User: The target is a methyltransferase family protein from Roseicyclus, and the binder is a 91-residue minibinder.
Target sequence: MEIRVQTSTATQHGRYLPIFIDAKANYASAPARILSFGCSTGVETETLSGVWPDAVIEGVEINDEVRAMAIETYPHRRFFPPSDLAGQYDLVTAMSVLCSWPEKSYGILDYGIFVEACKSIDRCLKPGGLLICYNYTYSPLNVLTDYEALPGNSYGPNYVASRAPDGTNLRAFFSTVYFRKPS
Starting binder sequence: MKIYVEVEDPDGSNTIVARVSDKEVNGKPMALVRIGDDLEVLVPLTKAERLIVKVLNASSSPSEMVDDAVSILRNDPSIPKKLYRILKYRR

Predicted complex (target, then binder):
């Protein structure tokens, strides 16, 4: 098995590339500024640069050690902790960063954390901008109530846990990954 | 656009209690929203996920989803009355 960087790069590029290609074709032909939200070691920023080669691409990552790896690997890009996020972007991606991580012993994603992440995204996304969100435990429309889920190819599964107050075990599958911020 | 809502039955199987599918009506892209056997409604395609999210937040159980969906459609200004059409409502 190859070192994590090689495996992660190949898997990540192949996994999300169709979503980004379809976004370019249908919803965001030439975003000038793109943010990879929860960018981990920064591999996704390379995929984004392949799809939108003229874009300025930056990343935000809460984990200091992981962010330091991104900075070391991609010294030509800027990576921030969430506290330093202040830019305005035409496109924000949140790929598998608003989901539950059962294998990491965290259980279901805390709703308050999800709310704060969505608010951070909203603050840095320009009016009329595009959010690409894949693999989410709660629909972004729980917080971003004026955004519109755009039609397109189905990308799944996005398994959304119910927030029913009585503990009813409802689960929703959503195929939508494109969300437009109002102008 | 595909949206499904499931409930886990006591035997561990899953039952689909709501579904959204694409429907073109007079050249306009619409969503057909079905909740159980008792509600079918056409909404603009871009409003379908918002409706389902609101129903999921409002309902305490699958049995409340039909009436909650109708209440949301009738009272929520983000889904104007002129943009949706109830095709079936049996409650």
């Amino acid at each position: 098995m190859e070192i994590r960087v090689q495996t992660s790069t190949a898997t990540q590029h192949g996994r999300y590339l169709p979503i980004f290609i379809d976004a370019k074709a249908n919803y965001a032909s030439a975003p000038a500024r793109i943010l990879s939200f929860g960018c981990s070691t920064g591999v996704e920023t390379e995929t984004l640069s392949g799809v939108w080669p003229d874009a300025v691409i930056e990343g935000v990552e809460i984990n200091d050690e992981v962010r330091a790896m991104a900075i070391e690997t991609y010294p030509h890009r800027r990576f921030f902790p969430p506290s330093d996020l202040a830019g305005q972007y035409d496109l924000v991606t949140a790929m598998s960063v608003l989901c539950s991580w059962p294998e990491k012993s965290y259980g279901i994603l805390d709703y308050g954390i999800f709310v704060e992440a969505c608010k951070s995204i909203d603050r840095c996304l320009k009016p009329g901008g595009l959010l690409i969100c894949y693999n989410y435990t709660y629909s972004p429309l729980n917080v971003l109530t004026d955004y519109e889920a755009l039609p397109g190819n189905s990308y799944g599964p996005n398994y959304v846990a119910s927030r029913a107050p009585d503990g009813t075990n409802l689960r929703a599958f959503f195929s939508t990954v494109y969300f437009r911020k109002p102008s | 656009m595909k949206i499904y809502v499931e409930v886990e039955d006591p035997d561990g199987s899953n039952t689909i209690v709501a579904r959204v599918s694409d429907k073109e009506v007079n050249g306009k892209p619409m969503a057909l929203v079905r909740i159980g056997d008792d509600l079918e409604v056409l909404v603009p395609l871009t409003k379908a996920e918002r409706l389902i999210v609101k129903v999921l937040n409002a309902s305490s159980s699958p049995s409340e989803m039909v009436d909650d969906a109708v209440s949301i459609l009738r009272n929520d200004p983000s889904i104007p009355k002129k943009l949706y059409r109830i095709l079936k409502y049996r409650r």
Every structure and outcome we discuss is computed by a structural model, not measured: likely, perhaps, but unverified. The starting design is the first incumbent. In the first trial, would changing the binder's Val5 to Met, in strand 1, tighten or loosen the grip on the target?

Model: Loosen it, and by a large margin, according to the predictions. The incumbent stays as it is. Val5 makes only light contact with the target's Leu170, Arg171 and Ala172. With Met5, the model no longer settles on a reliable placement for the binder, so there are no new contacts to read. Met is longer than Val, and one inference is that the extra length is hard to accommodate in this strand.

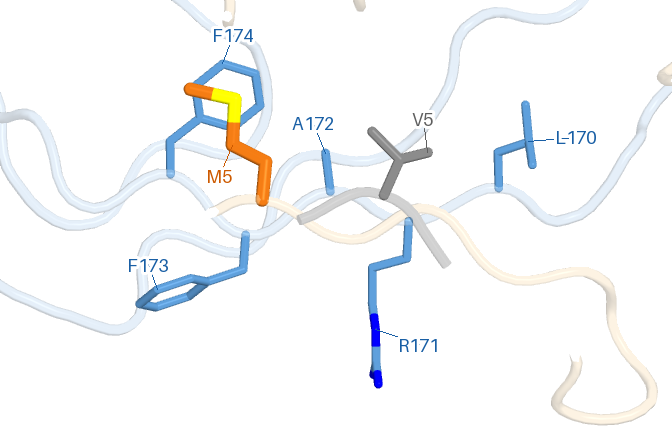
Val5 to Met laid onto the earlier design's pose, with the old side chain in gray, the new one in orange and target residues Leu170, Arg171, Ala172, Phe173 and Phe174 in blue. Dashes in these pictures mark polar contacts in a single prediction; the text counts only contacts that most of the models share.

User: Next is Ser60 to Asn, in the loop between the binder's two helices. Give me a call on it: keep, cut, or indifferent?

Model: Keep; binding is predicted to improve, so Asn60 joins the incumbent. Ser60 only grazes the target's Ala164, Pro165 and Asp166. Asn60 sits firmly against Pro165, and its backbone hydrogen-bonds with the backbone of Asp166. The neighboring Ser61 also comes to rest on Asp166. Asn is larger than Ser, which may help it fill the space beside Pro165.

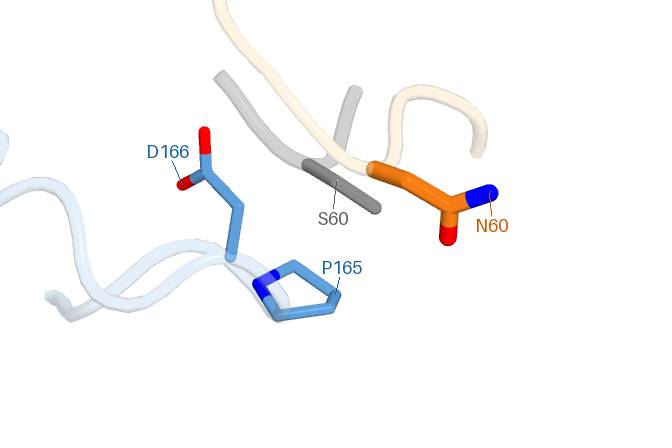
Ser60 to Asn, shown with target residues Pro165 and Asp166.

User: Now Leu56 to Ala, in helix 1. Answer with up, down, or flat: how does this variant affect binding?

Model: Down, steeply, in the model's ranking. The change is dropped. Leu56 lightly touches the target's Leu170, Ala172 and Phe174, while Ala56 lightly touches Ser162 and Leu170. The larger losses are nearby: Asn60 gives up its backbone bond with Asp166, Ser61 leaves Asp166, and Pro62 leaves Thr168. Ala is much smaller than Leu, so the likely problem is lost hydrophobic bulk that helps hold this region in place.

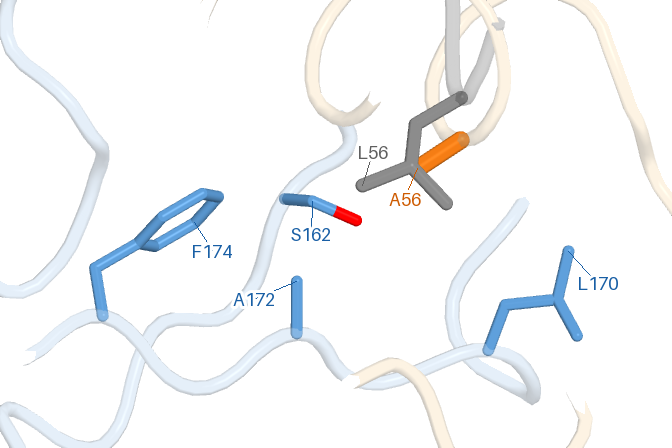
Leu56 to Ala, shown with target residues Ser162, Leu170, Ala172 and Phe174.

User: Identify the impact of Pro62 to Gly, in helix 2, on the binding strength of this binder.

Model: Predicted binding strength decreases, again by a lot, and the incumbent keeps Pro62. That proline rests against the target's Thr168. With Gly62, the model finds no placement it can trust. Gly has no side chain to offer Thr168 and is far more flexible than Pro, so a loss of both contact and rigidity is a reasonable inference.

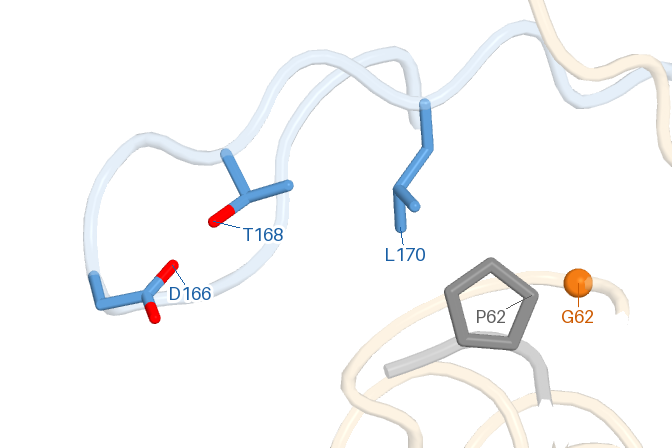
Pro62 to Gly, shown with target residues Asp166, Thr168 and Leu170.

User: Would changing Glu49 to Gln, in helix 1, tighten or loosen the grip?

Model: Tighten it, the model predicts, and Gln49 enters the incumbent. Glu49 hydrogen-bonds to the target's Ser139 and Thr176 and lies against Leu141, Ala149 and Phe174. Gln49 keeps those three neighbors and the bond to Ser139, but bonds to Tyr136 instead of Thr176. Nearby, Arg50 gains a salt bridge with the target's Glu148, and Val53 settles on Phe174. Gln is about the same size as Glu but uncharged, so a neutral polar group may simply suit this partly hydrophobic pocket better.

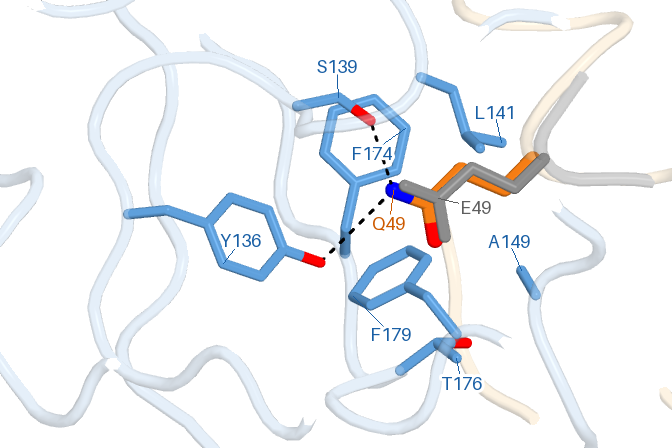
Glu49 to Gln, shown with target residues Tyr136, Ser139, Leu141, Ala149, Phe174, Thr176 and Phe179.

User: Same position, then: Gln49 to Leu. Keep, cut, or indifferent?

Model: Cut; binding is predicted to worsen greatly. Gln49 both hydrogen-bonds to Tyr136 and Ser139 and lies against Leu141, Ala149 and Phe174. Leu49 leaves the model without a dependable placement. Leu could in principle suit the hydrophobic neighbors, but its side chain cannot hydrogen-bond, which probably leaves the polar partners unsatisfied.

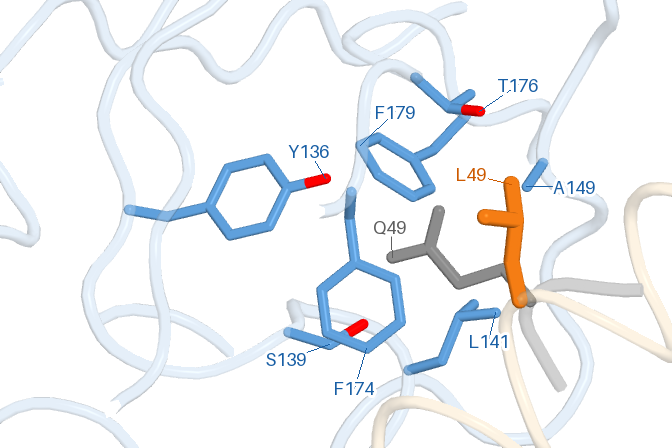
Gln49 to Leu laid onto the earlier design's pose, shown with target residues Tyr136, Ser139, Leu141, Ala149, Phe174, Thr176 and Phe179.

User: Up, down, or flat: what does Leu45 to Ile, near the start of helix 1, do to binding?

Model: Down, and far down, by the model's estimate; Leu45 stays. It sits against the target's Pro151, and with Ile45 the model cannot commit to a pose. Leu and Ile are equally large and similarly hydrophobic, differing mainly in where the side chain branches. The contacts don't explain why so small a change should cost so much.

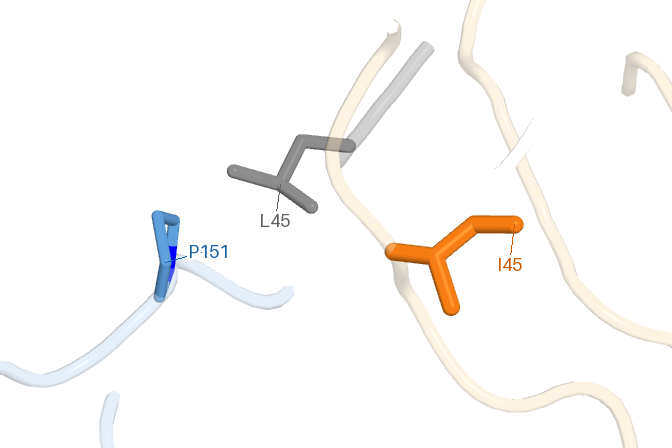
Leu45 to Ile, shown with target residue Pro151.

User: What is the impact of Thr46 to Asn, the next residue along helix 1, on binding strength?

Model: A large predicted decrease, so the incumbent is unchanged. Thr46 lightly touches the target's Glu148, Ala149 and Pro151; Asn46 keeps the first two but not Pro151. Elsewhere, Gln49 gains a hydrogen bond to Thr176, while the binder's Tyr4 loses its bond to Tyr159. Asn lacks Thr's methyl group, which may account for the lost touch on Pro151, though these shifts look small beside the size of the drop.

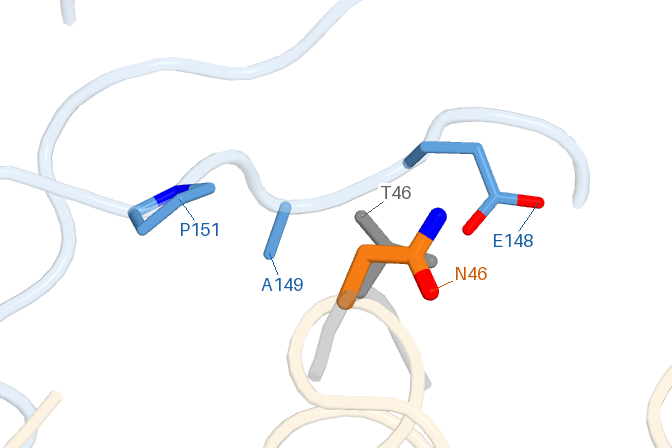
Thr46 to Asn, shown with target residues Glu148, Ala149 and Pro151.

User: Two changes together now: Glu8 to Ala in strand 1 and Leu45 to Ala in helix 1. Tighter or looser?

Model: Looser, by a wide predicted margin, and neither change is carried forward. Glu8 pairs with the target's Asn169 through its backbone and also hydrogen-bonds to it through its side chain; Ala8 keeps only the backbone pairing. Ala45 still reaches Pro151. Lys2 loses Phe173, Tyr4 its bond to Tyr159, and Val7 its contact with Thr168, while Val5 gains Phe174. Both replacements are small, so lost side-chain contact is a fair suspicion, but the trial cannot say which one matters more.

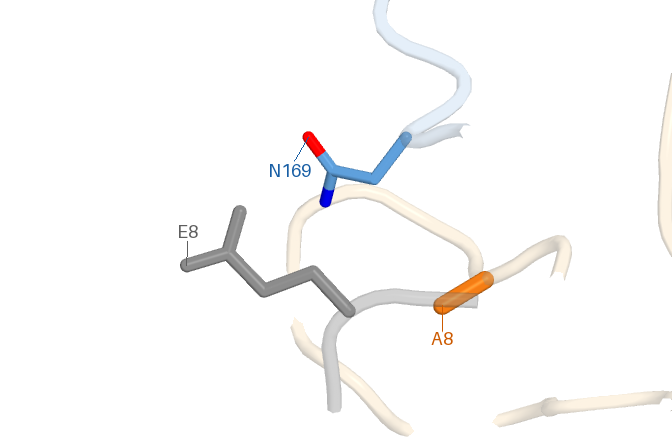
Glu8 to Ala, with the old binder laid onto the new pose, shown with target residue Asn169.

User: Another pair, both in helix 1: Leu45 to Tyr and Leu56 to Val. Keep, cut, or indifferent?

Model: Cut both; the model expects much worse binding. Tyr45 still lies against Pro151, and Val56 trades light touches on Leu170, Ala172 and Phe174 for contact with Ser162. Val7 moves off Thr168 and Leu170 onto Asn169, and Asn60 leaves Pro165. There are gains too: a backbone bond from Glu8 to Asn169, and one from the Asn57 side chain to the backbone of Arg163. Val is shorter than Leu, which may explain the lost reach at 56, but the pair leaves the blame unassigned.

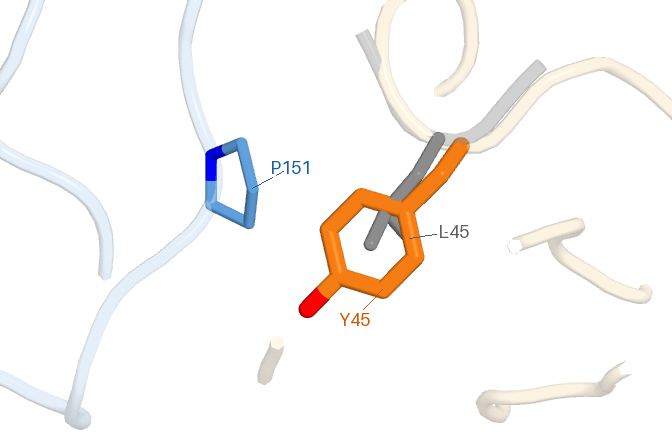
Leu45 to Tyr, shown with target residue Pro151.

User: Ser59 to Thr, in the loop just before Asn60: up, down, or flat?

Model: Down, heavily, on the model's reading, and Ser59 remains. It only brushes the target's Pro165, yet with Thr59 no trustworthy placement emerges. Thr is Ser with an added methyl group, so the loop may have little room for extra bulk here. The slight original contact doesn't explain the scale of the loss.

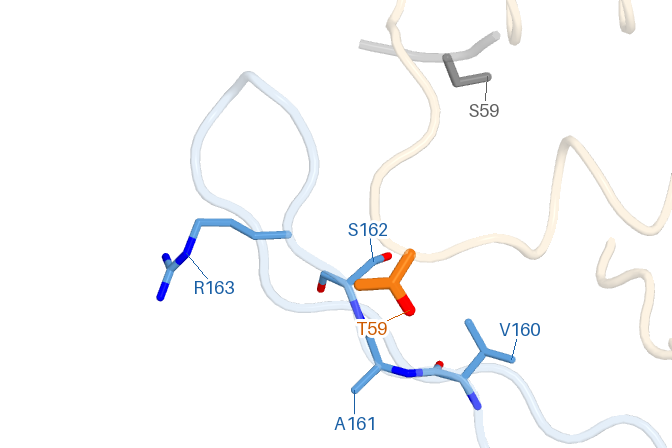
Ser59 to Thr laid onto the earlier design's pose, shown with target residues Val160, Ala161, Ser162 and Arg163.

User: Leu56 to Ala comes round again, this time with Gln49 in the incumbent. What is its impact on binding strength?

Model: Predicted binding strength falls sharply, and Leu56 is retained. Ala56 keeps only a light touch on Leu170, without Ala172 or Phe174. Tyr4 loses its bond to Tyr159, residue 8 its backbone pairing with Asn169, and Arg50 its salt bridge with Glu148. Met1 gains Pro151, Val5 gains Leu170 and Gln49 gains a bond to Thr176, but the prediction is still poor. As before, the smaller side chain probably supplies too little hydrophobic bulk.

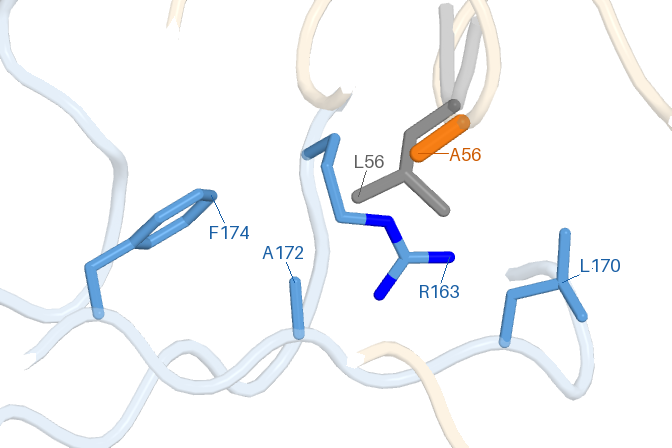
Leu56 to Ala in the incumbent carrying Gln49, shown with target residues Arg163, Leu170, Ala172 and Phe174.

User: Would Ser61 to Lys, in the same loop as Asn60, tighten or loosen the grip?

Model: Loosen it considerably, the model predicts; the change is left out. Ser61 rests on the target's Asp166. Lys61 has the opposite charge to Asp166, yet holds no lasting contact with the target. Lys47 loses its salt bridge with Glu148, Val7 leaves Thr168 and Gln49 leaves Ala149. New contacts from Leu56 to Ala172, Met65 to Leu170 and Gln49 to Thr176 don't rescue the ranking. Lys is much longer than Ser, so size may outweigh the favorable charge.

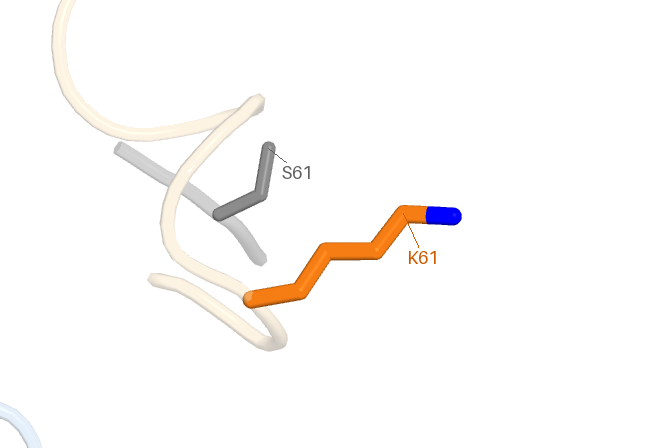
Ser61 to Lys, with the old binder laid onto the new pose and no target residue close enough to be drawn.

User: A pair at positions seen before: Glu8 to Leu and Leu45 to Gln. Keep, cut, or indifferent?

Model: Keep both; binding is predicted to improve, and the incumbent now carries Leu8 and Gln45. Leu8 retains the backbone pairing with Asn169, gives up the side-chain bond, and lies against Asn169, Leu170 and Arg171. Gln45 stays on Pro151. Met65 gains Leu170, while Arg50 loses its salt bridge with Glu148. The new hydrophobic contact from Leu8 is a plausible source of the gain, but the two changes were never separated.

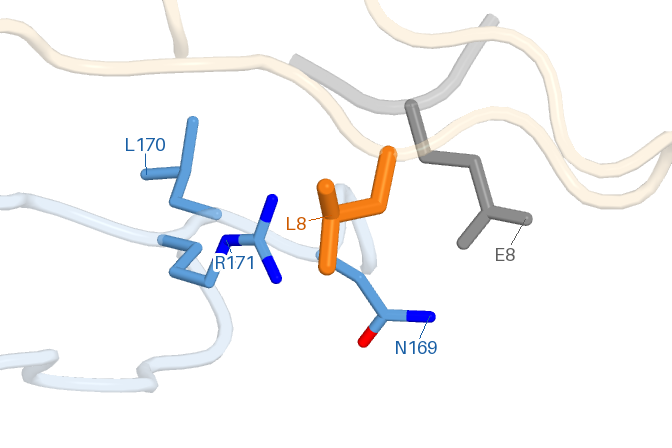
Glu8 to Leu, shown with target residues Asn169, Leu170 and Arg171.

User: Tyr4 to Phe in strand 1, together with Lys47 to Pro in helix 1: up, down, or flat?

Model: Down, by the model's ranking, though less drastically than many of the earlier losses. The incumbent stands. Phe4 keeps its backbone pairing with Phe173 and its place against that residue, but without Tyr's hydroxyl it cannot bond to Tyr159. Pro47 has no charge, so the salt bridge with Glu148 goes. Val7 also leaves Thr168, Leu8 leaves Leu170 and Gln45 leaves Pro151. Glu6 gains contact with Arg171, and Thr46 and Gln49 gain hydrogen bonds to Ala149's backbone and to Thr176. Lost polar partners fit the result, but not in shares anyone can assign.

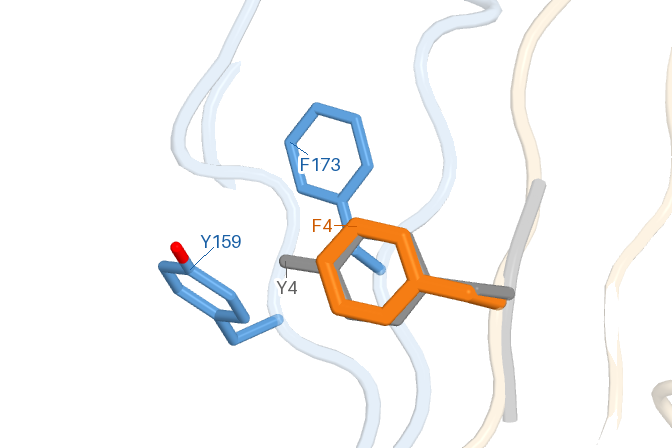
Tyr4 to Phe, shown with target residues Tyr159 and Phe173.

User: And Asn60 back to Ser, paired with Arg85 to Glu in strand 5. What is the impact on binding strength?

Model: Essentially none is predicted, so the incumbent is kept. Ser60 holds the same contacts as Asn60: against Pro165, with backbone pairing to Asp166. Residue 85 has no lasting contact with the target as either Arg or Glu, so reversing its charge there probably matters little. Asn60's earlier advantage may therefore depend on the rest of the design.

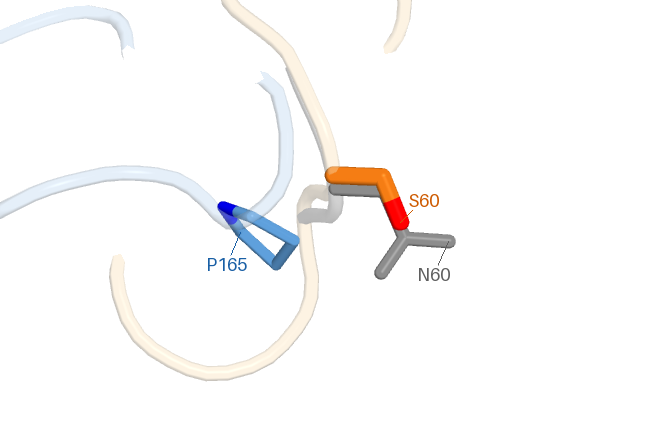
Asn60 to Ser, shown with target residue Pro165.

User: Which design stands as the overall best, then?

Model: The incumbent with Asn60, Gln49, Leu8 and Gln45, which is predicted to bind far better than the starting design.
Final binder sequence: MKIYVEVLDPDGSNTIVARVSDKEVNGKPMALVRIGDDLEVLVPQTKAQRLIVKVLNASNSPSEMVDDAVSILRNDPSIPKKLYRILKYRR

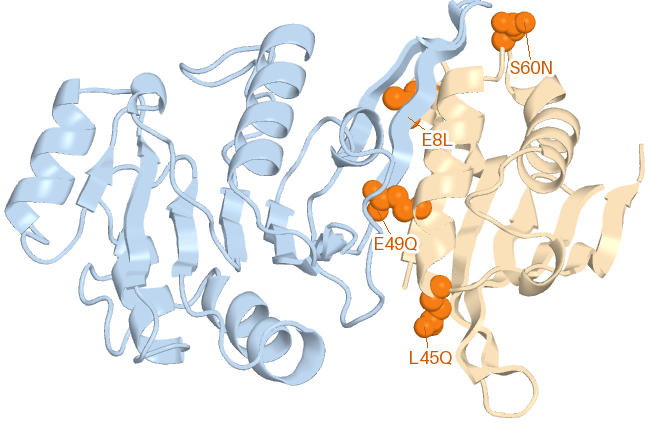
The whole final complex, with the target in pale blue, the binder in pale orange and the side chains that differ from the start as orange spheres.

User: So what does this target want from a binder?

Model: The predictions favor two surfaces working together. The first is strand 1, where Lys2, Tyr4, Glu6 and Leu8 pair through their backbones with the target's Ser175, Phe173, Arg171 and Asn169. A hydrophobic side chain at 8 looks useful, though Leu8 was only tried alongside Gln45. Tyr4's hydroxyl, which reaches Tyr159, seems worth keeping, with similar doubt because its loss was tested together with Lys47's.

The second is helix 1. Position 49 favors a neutral side chain that can hydrogen-bond while lying against Leu141, Ala149 and Phe174: Gln ranks above Glu, and Leu fares badly. Lys47 offers a positive charge to Glu148. Position 56 favors the full bulk of Leu; Ala fails twice, and Val fails in a pair. Position 45 is harder to read: Ile does badly alone, Ala and Tyr do badly in pairs, and Gln is accepted with Leu8.

Around the loop, the predictions favor keeping Ser59, Ser61 and Pro62, and avoiding added bulk at 59, a long Lys at 61 or a flexible Gly at 62. Position 60 appears to tolerate Asn or Ser in the final setting. Val5 and Thr46 also look best left alone: their direct contacts are light, yet changing either one is predicted to be costly. A light contact, then, is not a license to substitute freely.